The target is a bacterial OB-fold protein containing a zinc-ribbon domain, and the sequence used here may be only one domain of it. The binder is a nanobody, and both chains are numbered sequentially, without an antibody numbering scheme.

Target: MADTATTEYTKPLPNREDPQYAPFWEAAKGHRLVMQRCTQCAHIRWPANPVCTECLAPGFEWAELSGRGELFTWVNFFQGYHPEWAKETPYNVALVKLEEGPVMLTNVTDAADEDLRAGMPMEVWFDDVTDEVAIPKFRPRS

Starting nanobody: EVQLVESGGGLVQAGGSLRLSCVASGIGSRLEAPAWYRQPPGNERDWVATIVQGLKLYADSVKGRFTVSRDNAKNTLYLQMNSLEPEDTATYYCWDFQREIWGQGTLVTVSS

The site combines a largely hydrophobic strand surface (Phe72 to Val75, Val93, Leu95, Val103 and Leu105, with charged Lys97 nearby) and a loop region running from Trp46 to Leu56. The starting nanobody meets the strands with framework Trp47, CDR2 residues Val52, Leu55 and Leu57, and CDR3 Phe97. Its Gln98 hydrogen-bonds to the backbone of target Trp46, and its Glu100 forms a salt bridge with target Lys97. All structures and outcomes here are model predictions, untested by experiment.

## Position 52

The first mutant has lysine in place of Val52, which packs against target Leu95 and Leu105. With this substitution, predicted binding goes down. No reliable pose emerges, probably because a long, charged side chain is a poor partner for leucines. The starting nanobody remains the working design.

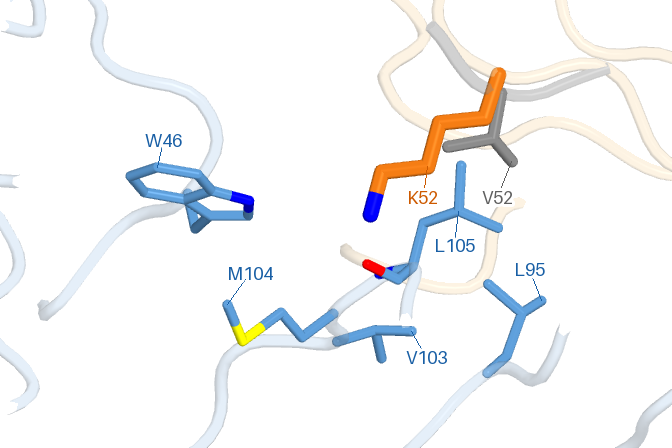
Lysine (orange) in place of Val52 (gray), superposed near target Leu95 and Leu105 (blue). The close-ups each come from a single predicted structure, whose polar contacts are dashed; only those that persist from model to model count as bonds in the text.

## Position 57

Next comes phenylalanine in place of Leu57, which rests on target Val75 and Val93. The predicted verdict on binding is strongly favorable. The ring lies across target Thr73, Trp74, Val75, Leu95 and Leu105, and nanobody Trp47 gains contact with target Phe72. A broad, flat side chain seems to cover these strands more fully than leucine can. This becomes the working design.

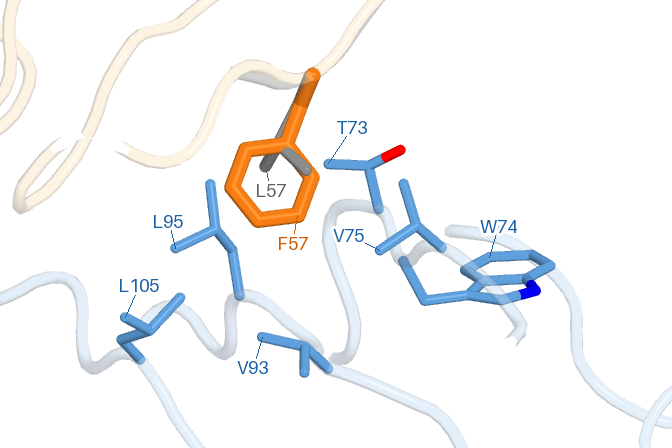
Phenylalanine in place of Leu57, superposed near target Thr73, Trp74, Val75, Leu95 and Leu105.

## Positions 32 and 57

This mutant has glutamine in place of Glu32, a CDR1 residue that touches and hydrogen-bonds to target Thr53, and leucine in place of Phe57 on the strands. It is predicted to lose much of its affinity, and its placement is uncertain. Giving up the ring could explain that, though glutamine may contribute. Neither is kept.

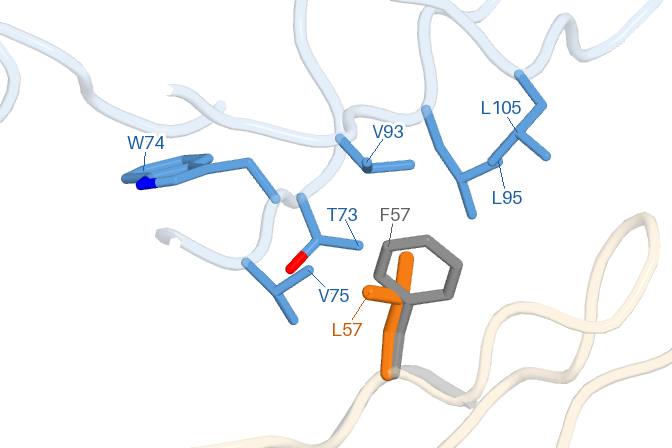
Leucine in place of Phe57, superposed near target Thr73, Trp74, Val75 and Leu95.

## Position 97

Here we have tyrosine in place of Phe97, which packs against target Phe72 and Val103. If you make this substitution, predicted binding falls sharply. There is no dependable pose to inspect, but the only addition is a hydroxyl, which may be costly to accommodate among nonpolar neighbors. Phe97 stays.

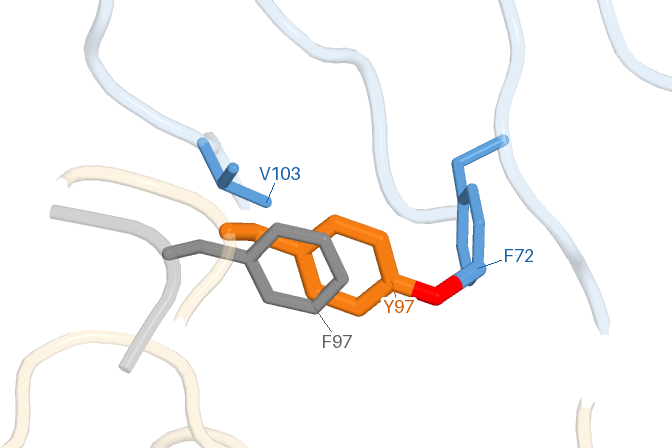
Tyrosine in place of Phe97, with target Phe72 and Val103.

## Positions 32 and 99

Now take arginine in place of Glu32 and asparagine in place of Arg99. Both original residues touch and hydrogen-bond to target Thr53, Arg99 through that residue's backbone. The computed verdict is strongly unfavorable, and the model cannot settle on a pose. Disturbing both partners of Thr53 may loosen the hold on that loop, but we cannot divide the blame. The working design stands.

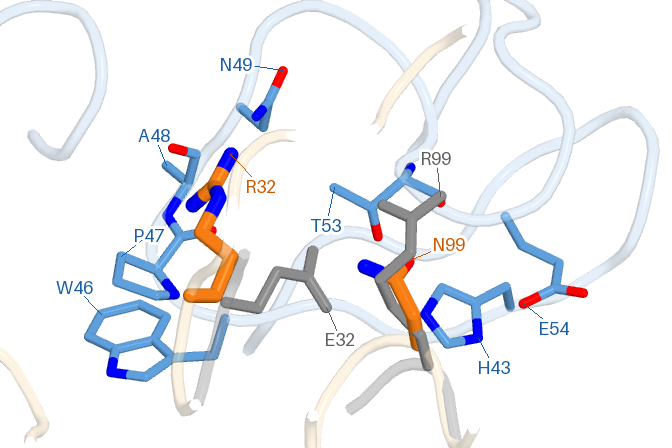
Arginine in place of Glu32 and asparagine in place of Arg99, superposed near target Trp46, Pro47 and Thr53.

## Positions 53 and 55

This mutant carries glutamate in place of Gln53 and arginine in place of Leu55, both CDR2 residues that touch target Leu105. It is expected to lose affinity. Glu53 keeps that contact, Arg55 lies on target Val93 instead, and nanobody Phe97 gains a backbone hydrogen bond to target Lys97. Arginine may be too polar for this patch, although the pair does not isolate it. The mutant is set aside.

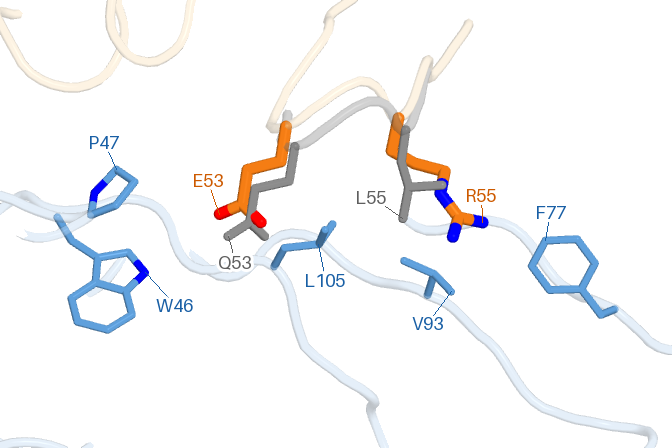
Glutamate in place of Gln53 and arginine in place of Leu55, with target Val93 and Leu105.

## Positions 27 and 55

Consider valine in place of Ile27, which touches target Leu56, together with lysine in place of Leu55, which touches target Leu105. Predicted binding goes down. Val27 still meets Leu56, and Lys55 reaches both Val93 and Leu105 on the target, so lost contacts do not explain it. A positive charge at 55 is again a suspect, though the smaller valine could matter too. Neither is carried forward.

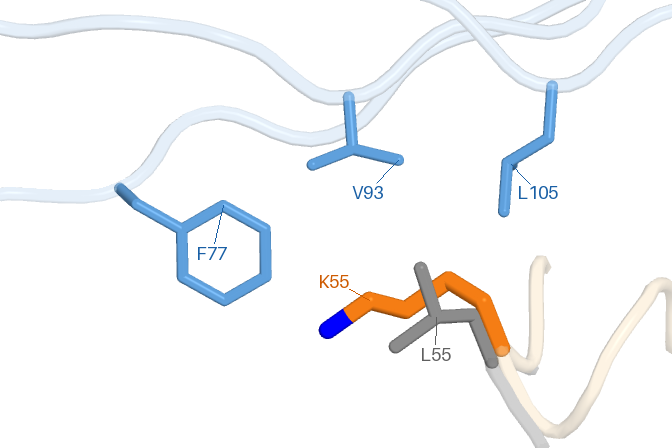
Lysine in place of Leu55, with target Phe77, Val93 and Leu105.

## Position 32

The substitution here is tyrosine in place of Glu32, the hydrogen-bond partner of target Thr53. The modelled verdict on binding is favorable. Tyr32 leaves Thr53 and packs against target Trp46 and Pro47, while nanobody Val52 gains contact with target Leu105 and Gln98 with target Thr53. Aromatic rings sit well against tryptophan and proline, which probably outweighs the lost hydrogen bond. Tyr32 joins the working design.

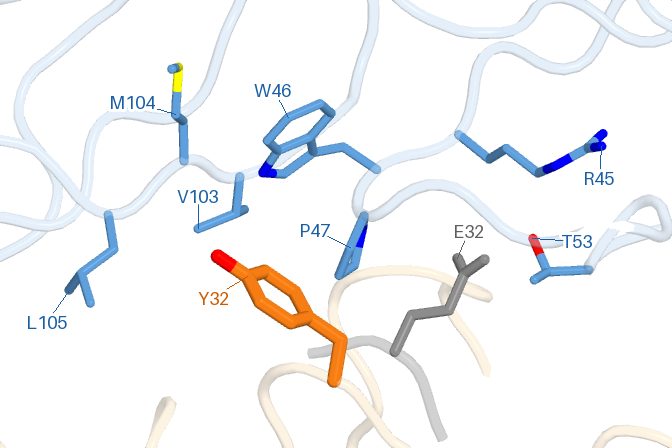
Tyrosine in place of Glu32, with target Trp46, Pro47 and Thr53.

## Position 32 again

This mutant has proline in place of Tyr32, whose ring lies on target Trp46 and Pro47. It is predicted to lose a great deal of affinity. Proline only grazes those residues. Nanobody Gln98 trades target Thr53 for Arg45, and Phe57 loses its current contact with target Val93. Proline probably lacks the reach, and its rigid backbone may also distort CDR1. Tyr32 stays.

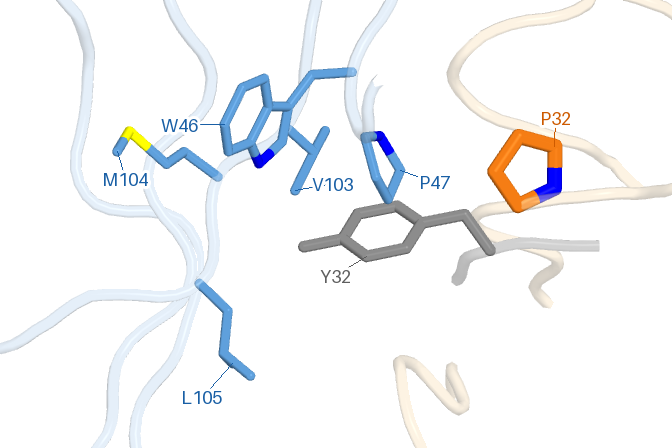
Proline in place of Tyr32, with target Trp46 and Pro47.

## Positions 57 and 97

Next are leucine in place of Phe57, which spans the strands from target Thr73 to Leu105, and tyrosine in place of Phe97, which meets target Phe72 and Val103. If you make both, predicted binding drops steeply. No trustworthy pose is found. This fits the earlier single substitutions, which favored phenylalanine at each position, and both phenylalanines remain.

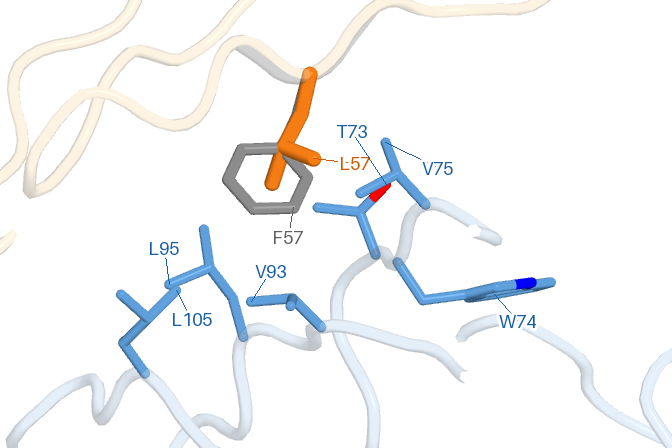
Leucine in place of Phe57, superposed near target Trp74, Val75, Val93 and Leu105.

## Positions 32 and 50

Here phenylalanine goes in place of Tyr32, on target Trp46 and Pro47, and serine in place of Thr50, which only brushes target Phe72 and Leu95. The predicted verdict is strongly unfavorable, with no well-defined pose. The old contacts do not explain so large an effect from losing a hydroxyl and a methyl group, and either could be responsible. Both substitutions are dropped.

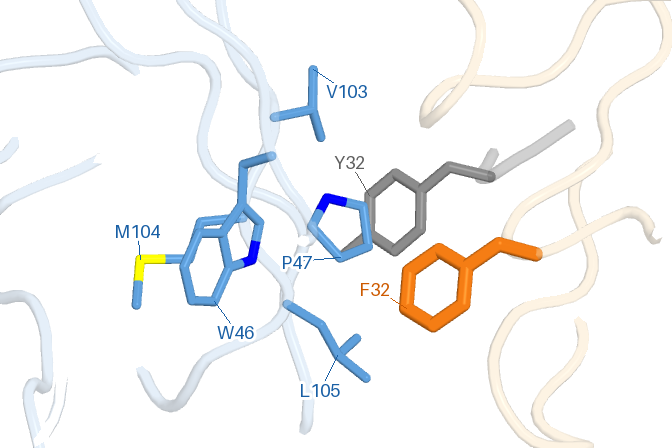
Phenylalanine in place of Tyr32, with target Trp46 and Pro47.

## Position 53

Now we have glutamate in place of Gln53 alone, at a position that touches target Leu105. This mutant is predicted to gain affinity, and it becomes the working design. Glu53 keeps the same contact and nanobody Phe57 loses target Val93, so the contacts offer no explanation. The result does point toward Arg55 as the problem in the earlier pair, although that design also lacked Tyr32.

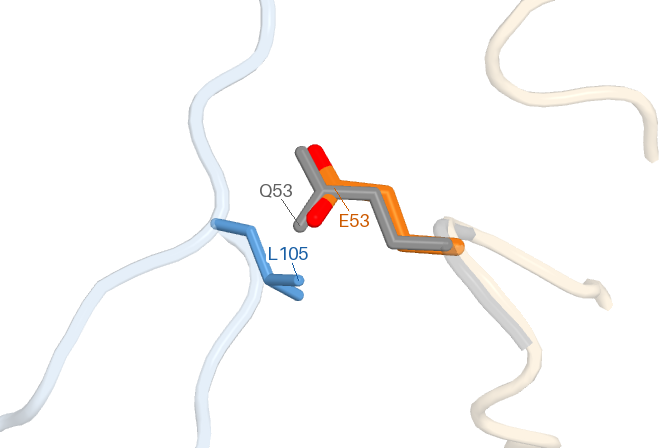
Glutamate in place of Gln53, with target Leu105.

## Positions 28 and 55

This mutant has isoleucine in place of Gly28, which makes no consistent target contact, and isoleucine in place of Leu55, now touching target Val93 and Leu105. Predicted binding goes up. Ile28 packs against target Thr53 and Leu56, while Ile55 keeps only Val93. Nanobody Phe57 regains Val93, and Gln98 loses its packing on Thr53. New hydrophobic contact from CDR1 is a plausible cause, but neither substitution is tested alone. Both enter the working design.

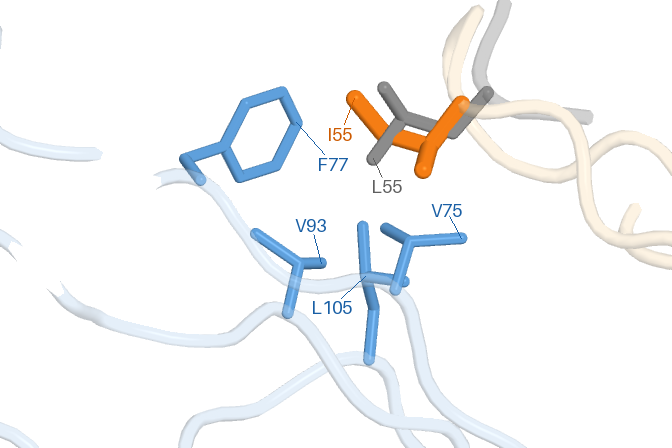
Isoleucine in place of Leu55, with target Val75, Phe77, Val93 and Leu105.

## Position 28

Take leucine in place of Ile28, which rests on target Thr53 and Leu56. The computed verdict on binding is neutral. Leu28 keeps Leu56 and exchanges Thr53 for target Val51, while nanobody Tyr32 loses target Trp46. This loop surface appears to accept either shape of a medium-sized aliphatic side chain. The working design keeps Ile28.

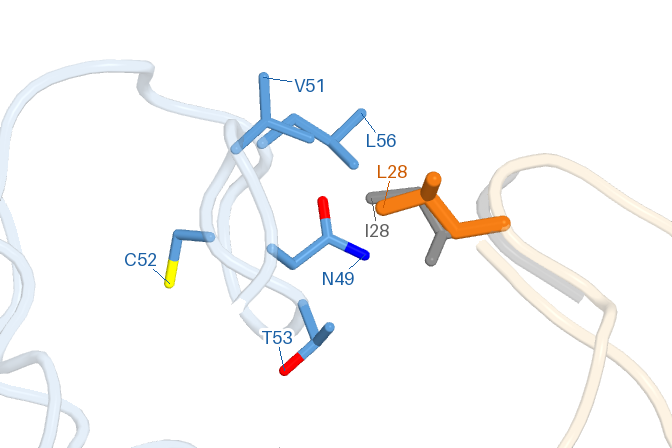
Leucine in place of Ile28, with target Val51, Thr53 and Leu56.

## Position 97 again

The present background now receives tyrosine in place of Phe97, still against target Phe72 and Val103. The mutant is expected to lose much of its affinity. Tyr97 retains both contacts, and nanobody Gln98 gains target Thr53 and a hydrogen bond to the backbone of target Pro47. However, the salt bridge from nanobody Glu100 to target Lys97 is gone. The hydroxyl may be unsettling CDR3 on this nonpolar patch. Phe97 is retained.

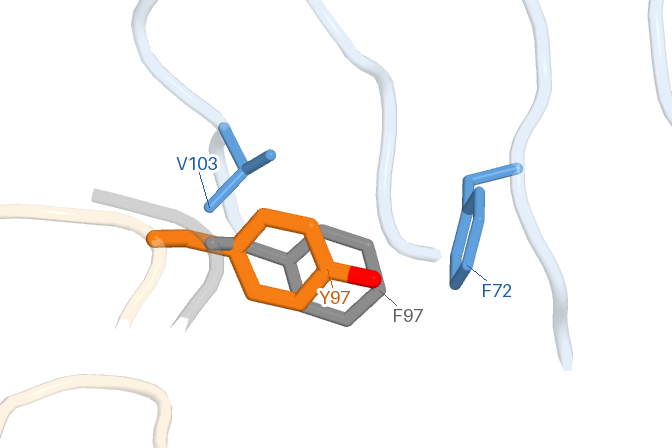
Tyrosine in place of Phe97, with target Phe72 and Val103.

## Positions 28 and 32

This mutant combines tryptophan in place of Ile28, on target Thr53 and Leu56, with phenylalanine in place of Tyr32, on target Trp46 and Pro47. With these substitutions, predicted binding goes down. Trp28 moves to target Pro50 and Val51, and Phe32 holds only Pro47. Tryptophan may be too bulky for the isoleucine's spot, or the tyrosine hydroxyl may matter, and the pair cannot tell us which. Neither is adopted.

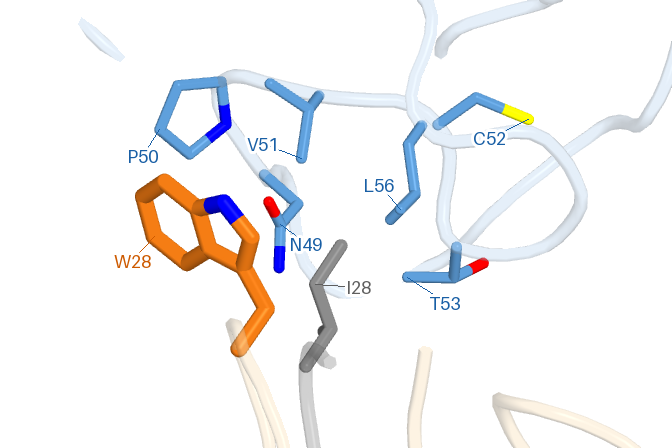
Tryptophan in place of Ile28, with target Pro50, Val51, Thr53 and Leu56.

## What the target wants

The best design carries Ile28, Tyr32, Glu53, Ile55 and Phe57. It is predicted to bind far better than the starting nanobody, with a confidently modelled interface.

Final nanobody: EVQLVESGGGLVQAGGSLRLSCVASGIISRLYAPAWYRQPPGNERDWVATIVEGIKFYADSVKGRFTVSRDNAKNTLYLQMNSLEPEDTATYYCWDFQREIWGQGTLVTVSS

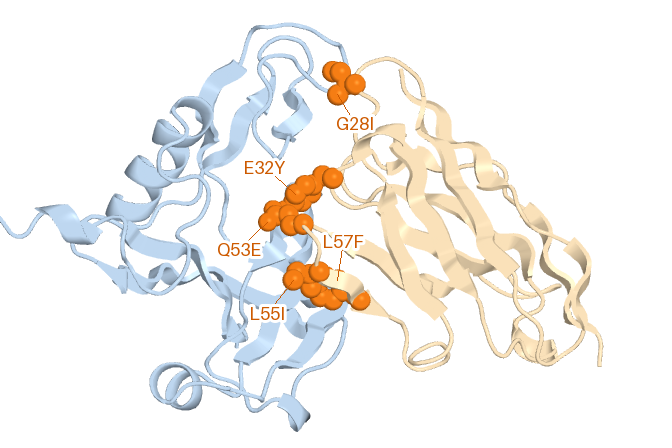
The final complex, with the target in pale blue, the nanobody in pale orange and the substituted side chains as orange spheres.

On the strands, the predictions favor two phenylalanines: nanobody Phe57 across target Thr73 to Val75, Val93 and Leu105, and Phe97 against target Phe72 and Val103. Nanobody Trp47, Val52 and an aliphatic residue at 55 complete this hydrophobic face. Glutamate is preferred to glutamine at nearby 53, for reasons that remain unclear.

On the loop region, they favor nanobody Tyr32 against target Trp46 and Pro47, and isoleucine or leucine at 28 joining Ile27 on target Leu56. CDR3 supplies the polar contacts, with Gln98 bonded to the backbone of target Trp46 and Val103, Arg99 to the backbone of Thr53, and Glu100 paired with Lys97, though none of the three is tested alone.

The predictions argue most clearly against leucine at nanobody position 57, tyrosine at 97, proline at 32 and lysine at 52. A positive charge at 55, tryptophan at 28 and phenylalanine at 32 also look unpromising, but that evidence comes only from double mutants.